Researcher: The surface our nanobody covers is a largely helical face of a helix-turn-helix domain from Bacillota.

The target sequence is: MNINILKTLMEKENISMYRLSKLSGIENKSIWNIVNNKRKDPQISTVVKIAKALDLTNDEFAELCGYRKDD

The starting nanobody is: QVQLVESGGGLVQAGGSLRLSCAASGITVSKYNMGWYRQAPGKERELVAGIDTDPGFLYYADSVKGRFTISRDNAKNTVYLQMNSLKPEDTAVYYCAADRLSASSLTYWGQGTQVTVSS

Structure prediction before any mutation:
Amino acid sequence: MNINILKTLMEKENISMYRLSKLSGIENKSIWNIVNNKRKDPQISTVVKIAKALDLTNDEFAELCGYRKDD
Amino acid sequence: QVQLVESGGGLVQAGGSLRLSCAASGITVSKYNMGWYRQAPGKERELVAGIDTDPGFLYYADSVKGRFTISRDNAKNTVYLQMNSLKPEDTAVYYCAADRLSASSLTYWGQGTQVTVSS
Repeated sequence: MNINILKTLMEKENISMYRLSKLSGIENKSIWNIVNNKRKDPQISTVVKIAKALDLTNDEFAELCGYRKDD
Repeated sequence: QVQLVESGGGLVQAGGSLRLSCAASGITVSKYNMGWYRQAPGKERELVAGIDTDPGFLYYADSVKGRFTISRDNAKNTVYLQMNSLKPEDTAVYYCAADRLSASSLTYWGQGTQVTVSS
């Protein structure tokens, strides 16, 4: 997961780590570790919870995951 | 110019307490994700405690949970780390860090303060 993209999406939506934790249901320690670049490869289920909490478009989700491929 | 200045380190006996201070200038601490890191000789720097822009959202490493308390004084633009029940394994250089949670911003670091816990 691209942490710089995550921070950009959080800033765009004006969402704090606290709010992300509440919206996603992900616990405090995991949010801190993810946002502060301590956990660079979280589980896919965790990434999906973040994407749903931020209400991402499919394009934004692909950028967050570092995936851009025209299929 | 951003500066973070740590103070309050020193030599303390095991079981003792210290309070670290991080006085900030050039930034407003309430707008930053503030953290305390530590680095012991031969080890990697680790996040010990953190406080979000929302003051109720805190982080503690498992090794310090229940013993350390992070806090913020917005009027003094200062972040504190209260360290109780200190152990020899807490011996490290402690660094204050500020991160705005923006892809365009840098993490700011203090110069560090030495904490030494004798047995």

Numbering runs sequentially along each chain, not by an antibody scheme. How should I read your answers?

Modeller: As predictions: every structure and binding effect comes from computation rather than experiment. Each design is compared with the current lead, initially the starting nanobody, for which the model finds no reliable binding position.

Researcher: What do G50Q and D54I in CDR2 do?

Modeller: They are predicted to weaken binding. One adds a polar side chain and the other swaps an acid for a hydrophobic group, but placement stays uncertain, so contacts cannot explain the loss.

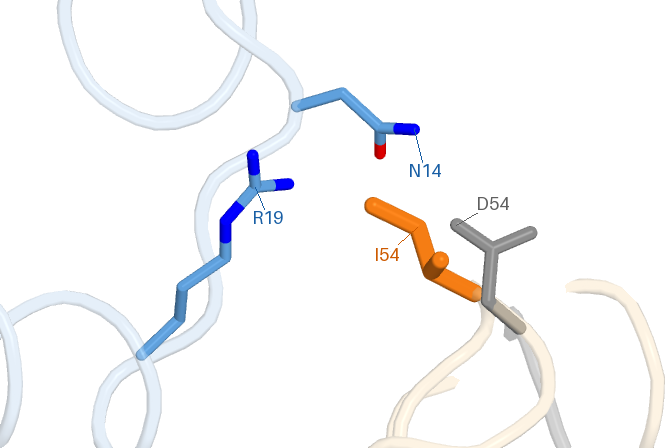
D54I near target Asn14 and Arg19, with the old binder laid onto the new pose; in close-ups, old side chains are gray, new ones orange and target residues blue. Throughout, dashed lines are the polar contacts of just the one model drawn; the description keeps to bonds found in a majority of the models.

Researcher: And D52F with D54H, in the same loop?

Modeller: That design is less likely to bind, by the model. Two acids give way to rings, again without a trustworthy interface to interpret.

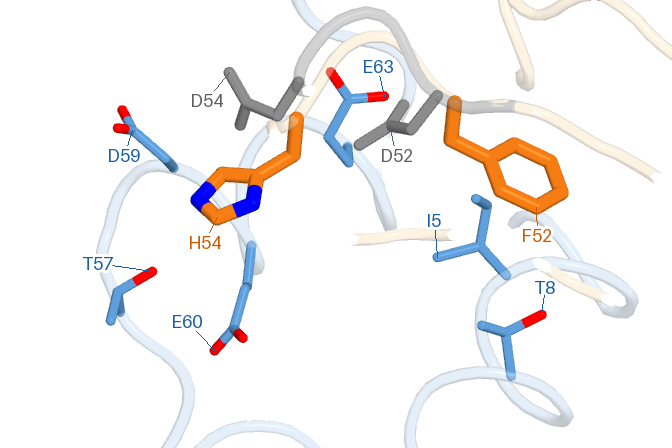
D52F and D54H near target Ile5, Thr8, Asp59 and Glu60, with the old binder laid onto the new pose.

Researcher: What about N33T in CDR1 with F57L in CDR2?

Modeller: The pair is expected to hurt. It removes an amide and an aromatic ring, though with docking unresolved I cannot say which matters.

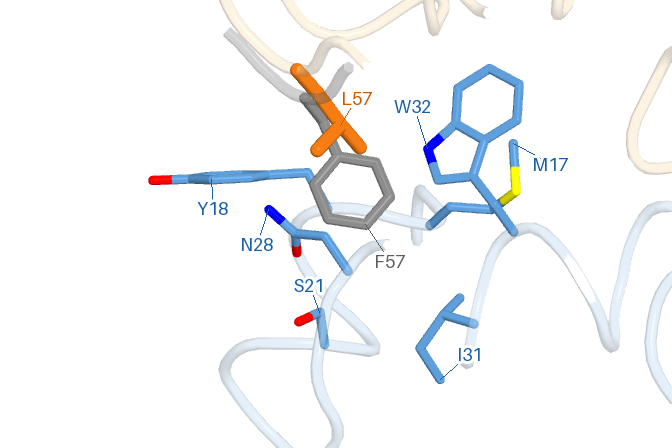
F57L beside target Met17, Tyr18, Asn28 and Trp32.

Researcher: How do G50W and D54N fare?

Modeller: They are predicted to impair binding. CDR2 gains a large ring and loses a charge, and no dependable contacts emerge to show why that costs.

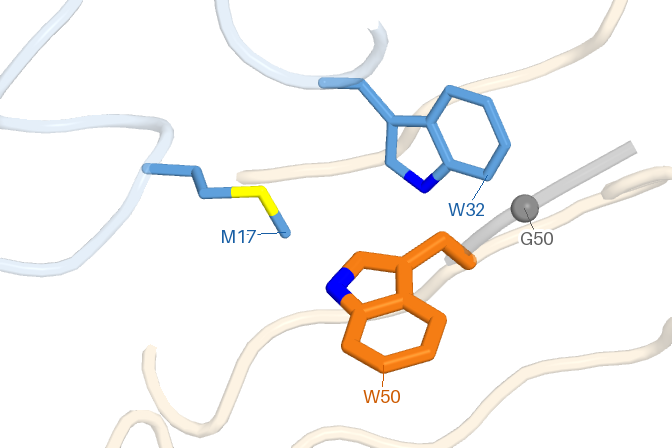
G50W beside target Met17 and Trp32.

Researcher: What happens with F57E and, in CDR3, S102Y?

Modeller: Together they are predicted to be about neutral. One loop loses a ring and another gains one. Neither this design nor the lead docks convincingly, so it says little about what either position tolerates. The lead stays.

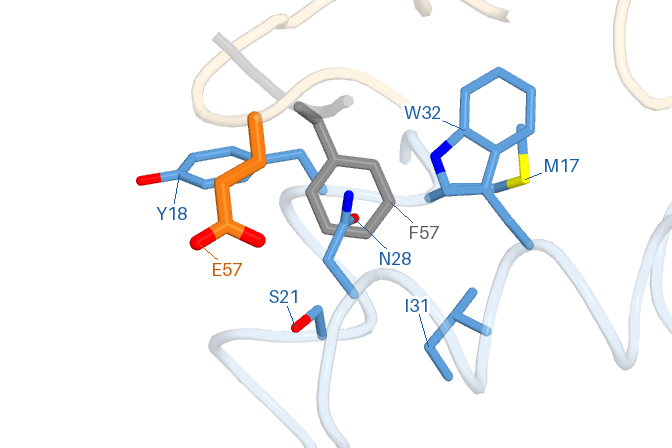
F57E beside target Met17, Tyr18, Asn28 and Trp32.

Researcher: And D54E and Y59A in CDR2, with D99R in CDR3?

Modeller: These replacements are predicted to be deleterious. They lengthen an acid, strip away a ring and reverse a charge. The binding mode remains undefined, leaving the cause open.

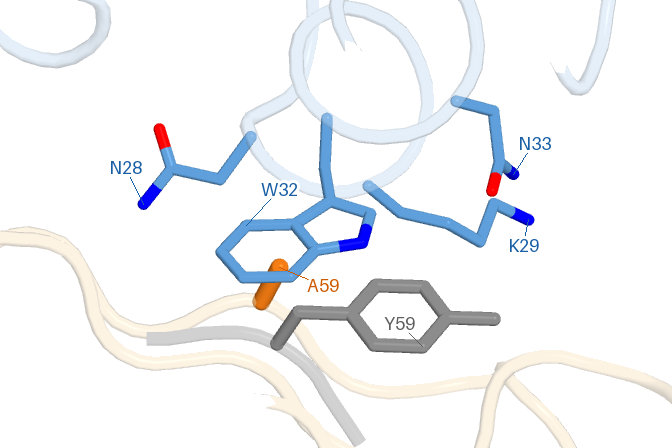
Y59A beside target Asn28, Lys29, Trp32 and Asn33.

Researcher: What of M34V in CDR1 with S102K?

Modeller: This design is more likely to bind, by the model, and becomes the current lead, carrying both replacements forward. A credible pose appears, with binder Val34 grazing target Trp32 and binder Lys102 brushing target Lys7 and Glu11. The lysine might find Glu11 attractive, and valine, at a position that usually faces the nanobody core, might adjust the loop. Such faint contacts do not really explain the gain.

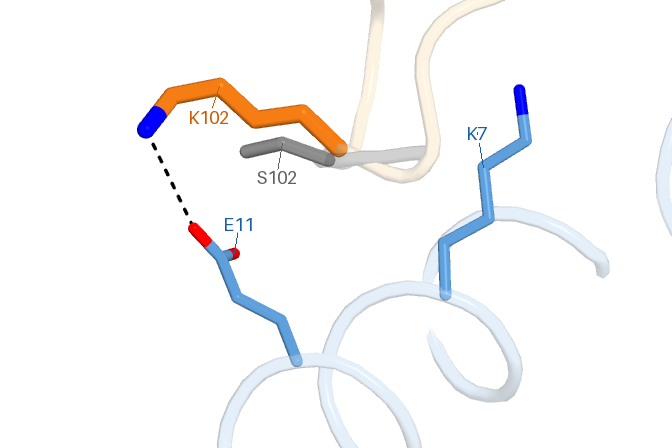
S102K beside target Lys7 and Glu11.

Researcher: From that lead, what do G35A in CDR1 and D99L do?

Modeller: They are predicted to weaken binding greatly. In the lead, binder Gly35 just reaches target Trp32, and binder Asp99 rests against target Asn36. The variant has no reliable pose. An added methyl may crowd the tryptophan, or leucine may suit the polar asparagine poorly.

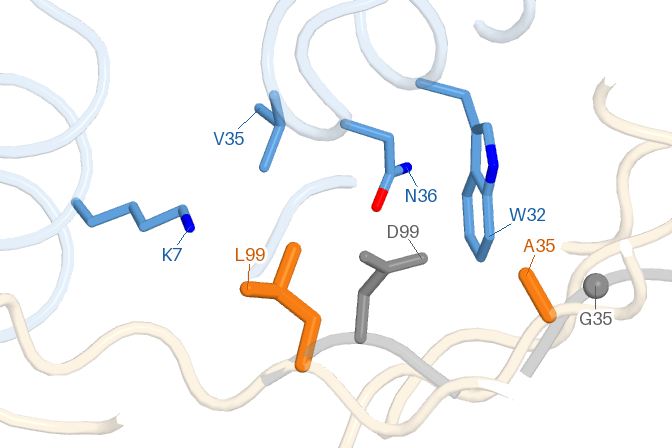
D99L and G35A among target Lys7, Trp32, Val35 and Asn36.

Researcher: How about V34M with K102V?

Modeller: That combination is expected to hurt. It restores the original methionine and puts a short hydrophobic group where binder Lys102 skimmed target Lys7 and Glu11. Placement becomes uncertain again, but since both positions change, we cannot tell which supported it.

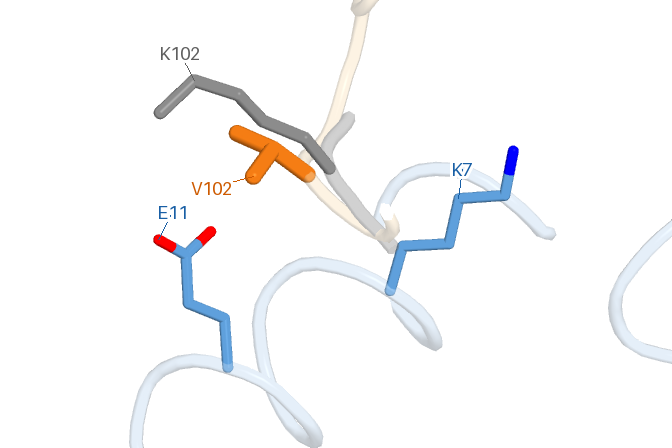
K102V beside target Lys7 and Glu11.

Researcher: And D54H and F57Y, with L101F in CDR3?

Modeller: The model makes this design less likely to bind. In the lead, binder Asp54 hydrogen-bonds to target Ser16, binder Phe57 lies against target Met17, Tyr18, Asn28 and Trp32, and binder Leu101 meets target Lys7 and Met10. None of this can be trusted in the variant. Losing the acid, adding a hydroxyl or fitting a rigid ring beside Met10 could each contribute.

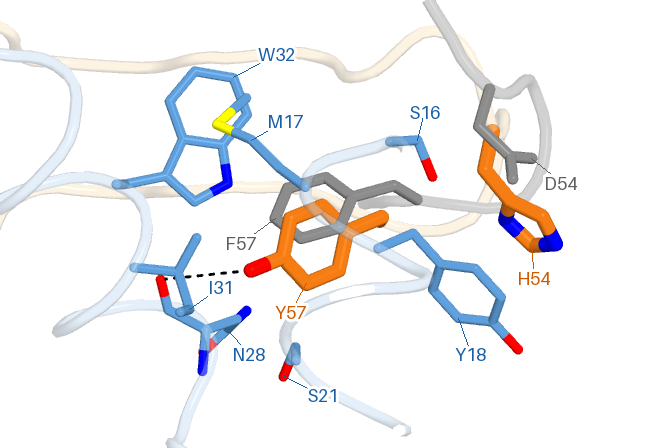
F57Y and D54H among target Ser16, Met17, Tyr18 and Trp32.

Researcher: What comes of D52Y with T107W in CDR3?

Modeller: Binding is predicted to be severely impaired. Binder Asp52 hydrogen-bonded to the backbone of target Met17 and Tyr18 while touching Met17, and binder Thr107 only skimmed target Lys38. With both enlarged, the model cannot settle on a pose. A tyrosine may be too big for a spot so near the target backbone.

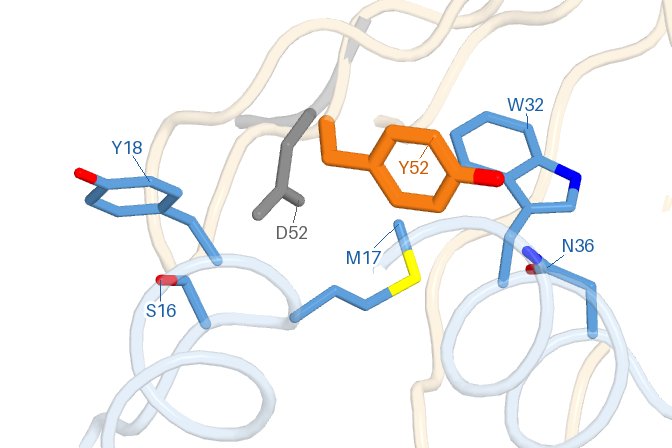
D52Y near target Ser16, Met17 and Tyr18, with the variant laid onto the earlier design's pose.

Researcher: What about N33Y and K102E?

Modeller: They are predicted to be deleterious. Binder Asn33 sat against target Met17 and Trp32, where a ring might not fit. The charge reversal at binder position 102 could also repel target Glu11, although target Lys7 is nearby too. The variant's docking is too uncertain to decide.

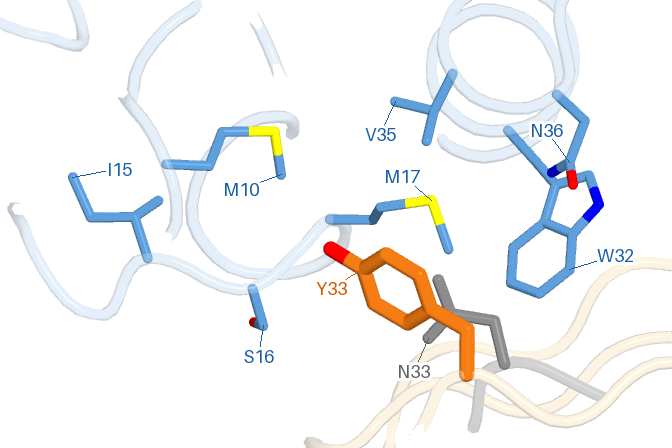
N33Y among target Met10, Met17, Trp32 and Asn36.

Researcher: And I51F and Y59W in CDR2, with L101I?

Modeller: This trio is expected to hurt badly. Binder Ile51 lightly touched target Trp32, binder Tyr59 leaned on target Asn28 and Lys29, and binder Leu101 lay against target Lys7 and Met10. No convincing arrangement survives. Two larger rings may overfill CDR2, while isoleucine branches nearer the backbone and may fit differently from leucine.

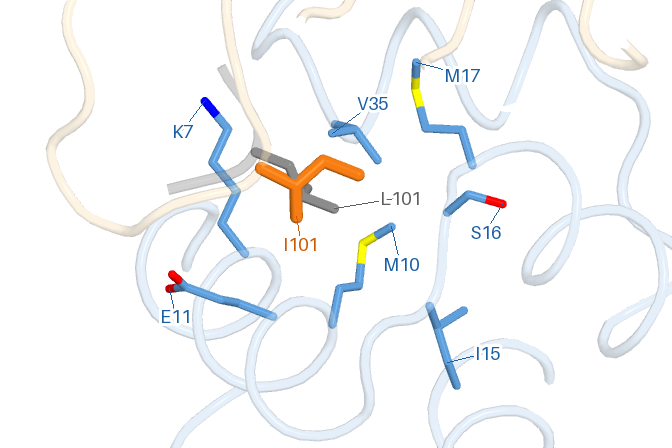
L101I among target Lys7, Met10, Met17 and Val35.

Researcher: How does G50R go with D52Y?

Modeller: The design is far less likely to bind, by the model, and lacks a dependable pose. A long, charged arginine replaces the binder glycine at the edge of target Trp32, and tyrosine again displaces the acid beside target Met17 and Tyr18. Both D52Y designs fare very poorly, which casts suspicion on it, although it never appears alone.

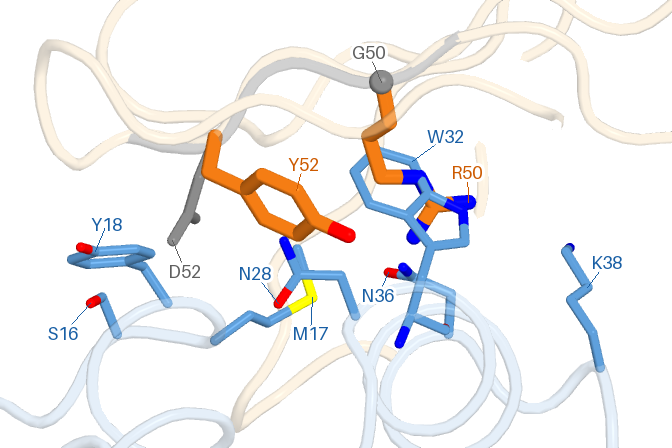
D52Y and G50R near target Met17, Tyr18 and Trp32, with the variant laid onto the earlier design's pose.

Researcher: What do F57P and L101N give?

Modeller: They are predicted to weaken binding sharply, leaving the interface undefined. Proline removes the broad ring that covered target Met17, Tyr18, Asn28 and Trp32, and constrains the backbone. Asparagine puts a polar amide where leucine met target Met10. Both plausibly sacrifice hydrophobic packing.

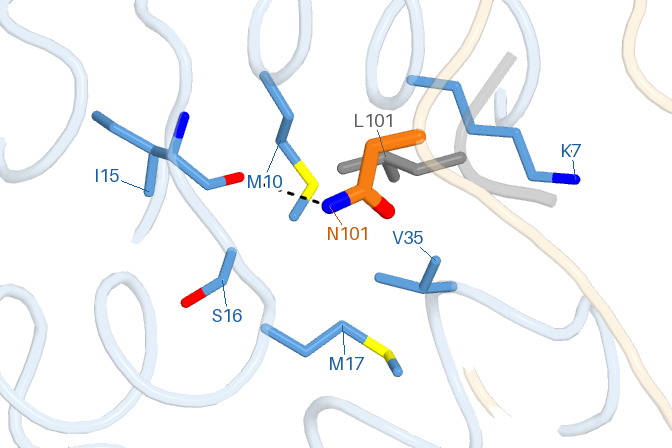
L101N among target Lys7, Met10, Met17 and Val35.

Researcher: And F57W with Y59V?

Modeller: These are predicted to strengthen binding greatly, and both enter the current lead. Binder Trp57 covers the same four target residues as phenylalanine, with a larger ring. Binder Val59 keeps target Asn28 and Lys29 and adds Trp32. In the framework, binder Leu47 gains contact with target Lys29 and Asn33, and binder Asp62 forms a salt bridge to target Lys29.

Perhaps the smaller valine lets this face sit closer while tryptophan fills the neighbouring surface. Binder Asp52 loses its backbone hydrogen bonds and its contact with target Met17, so those bonds appear dispensable here.

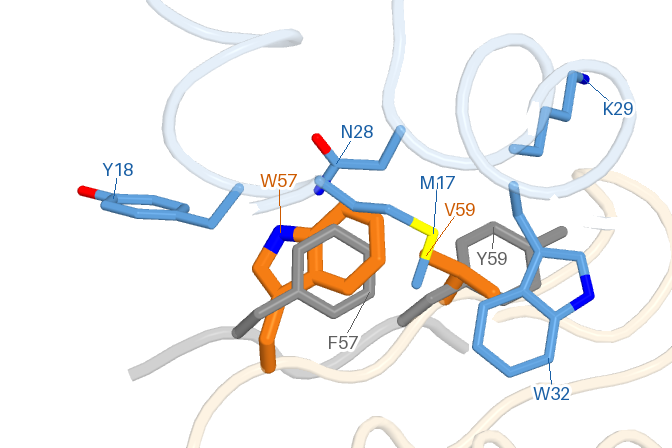
F57W and Y59V against target Met17, Tyr18, Asn28, Lys29 and Trp32.

Researcher: What about R100A, L101M and S104H, all in CDR3?

Modeller: They are predicted to improve binding, and all three are kept. Binder Ala100 retains the hydrogen bond to target Lys7, which uses the backbone and needs no arginine. Binder Met101 touches target Val35 as well as Met10, perhaps because its flexible chain reaches further than leucine. Binder His104 preserves a backbone hydrogen bond to target Asn4 and adds packing and a side-chain hydrogen bond there. Binder Asn33 also gains contact with target Asn36. No single replacement can take the credit.

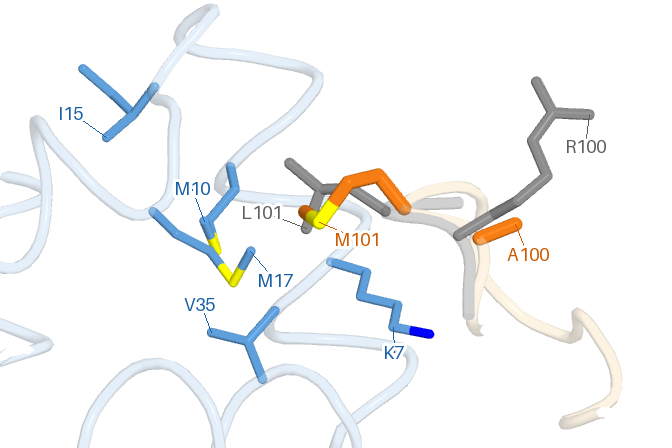
L101M and R100A among target Lys7, Met10, Met17 and Val35.

Researcher: Which design comes out best overall?

Modeller: That one, combining M34V, F57W, Y59V, R100A, L101M, S102K and S104H. It is far more likely to bind than the start, by the model, and its interface is confidently predicted.

Its sequence is: QVQLVESGGGLVQAGGSLRLSCAASGITVSKYNVGWYRQAPGKERELVAGIDTDPGWLVYADSVKGRFTISRDNAKNTVYLQMNSLKPEDTAVYYCAADAMKAHSLTYWGQGTQVTVSS

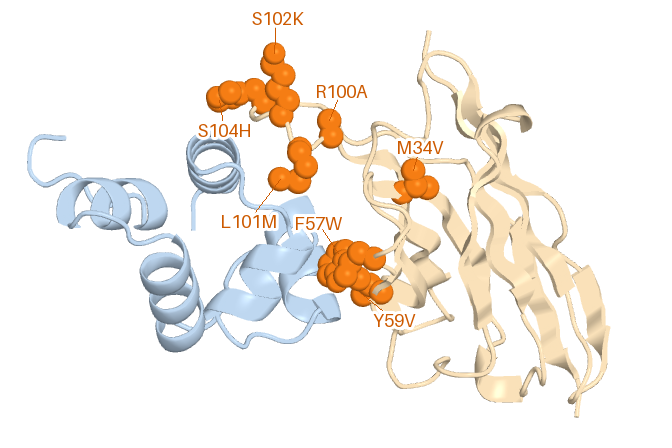
The whole final complex, with the target pale blue, the binder pale orange and side chains that differ from the start as orange spheres.

Researcher: So what does this target want from a binder?

Modeller: The predictions favor close packing around target Met17 and Trp32, with a large aromatic at binder position 57 paired with a compact hydrophobic residue at 59. Binder Asp52 again touches target Met17, and binder Asn33 meets both residues while hydrogen-bonding to target Asn36. The framework contributes too: binder Leu47 and Tyr37 engage target Trp32, the latter through a hydrogen bond, and binder Trp109 rests on target Lys38.

In CDR3, they favor a flexible hydrophobic chain at 101 for target Met10 and Val35, and a hydrogen-bonding ring at 104 for target Asn4, while alanine suffices at 100. Binder acids at 62 and 99 pair with target Lys29 and Lys38 respectively, though Asp62 also sits near the like-charged target Glu27.

The predictions argue against bulk at binder positions 50 to 52, proline at 57, a polar residue at 101 and loss of the acid at 99. Because replacements always came in groups, each of these preferences remains an inference.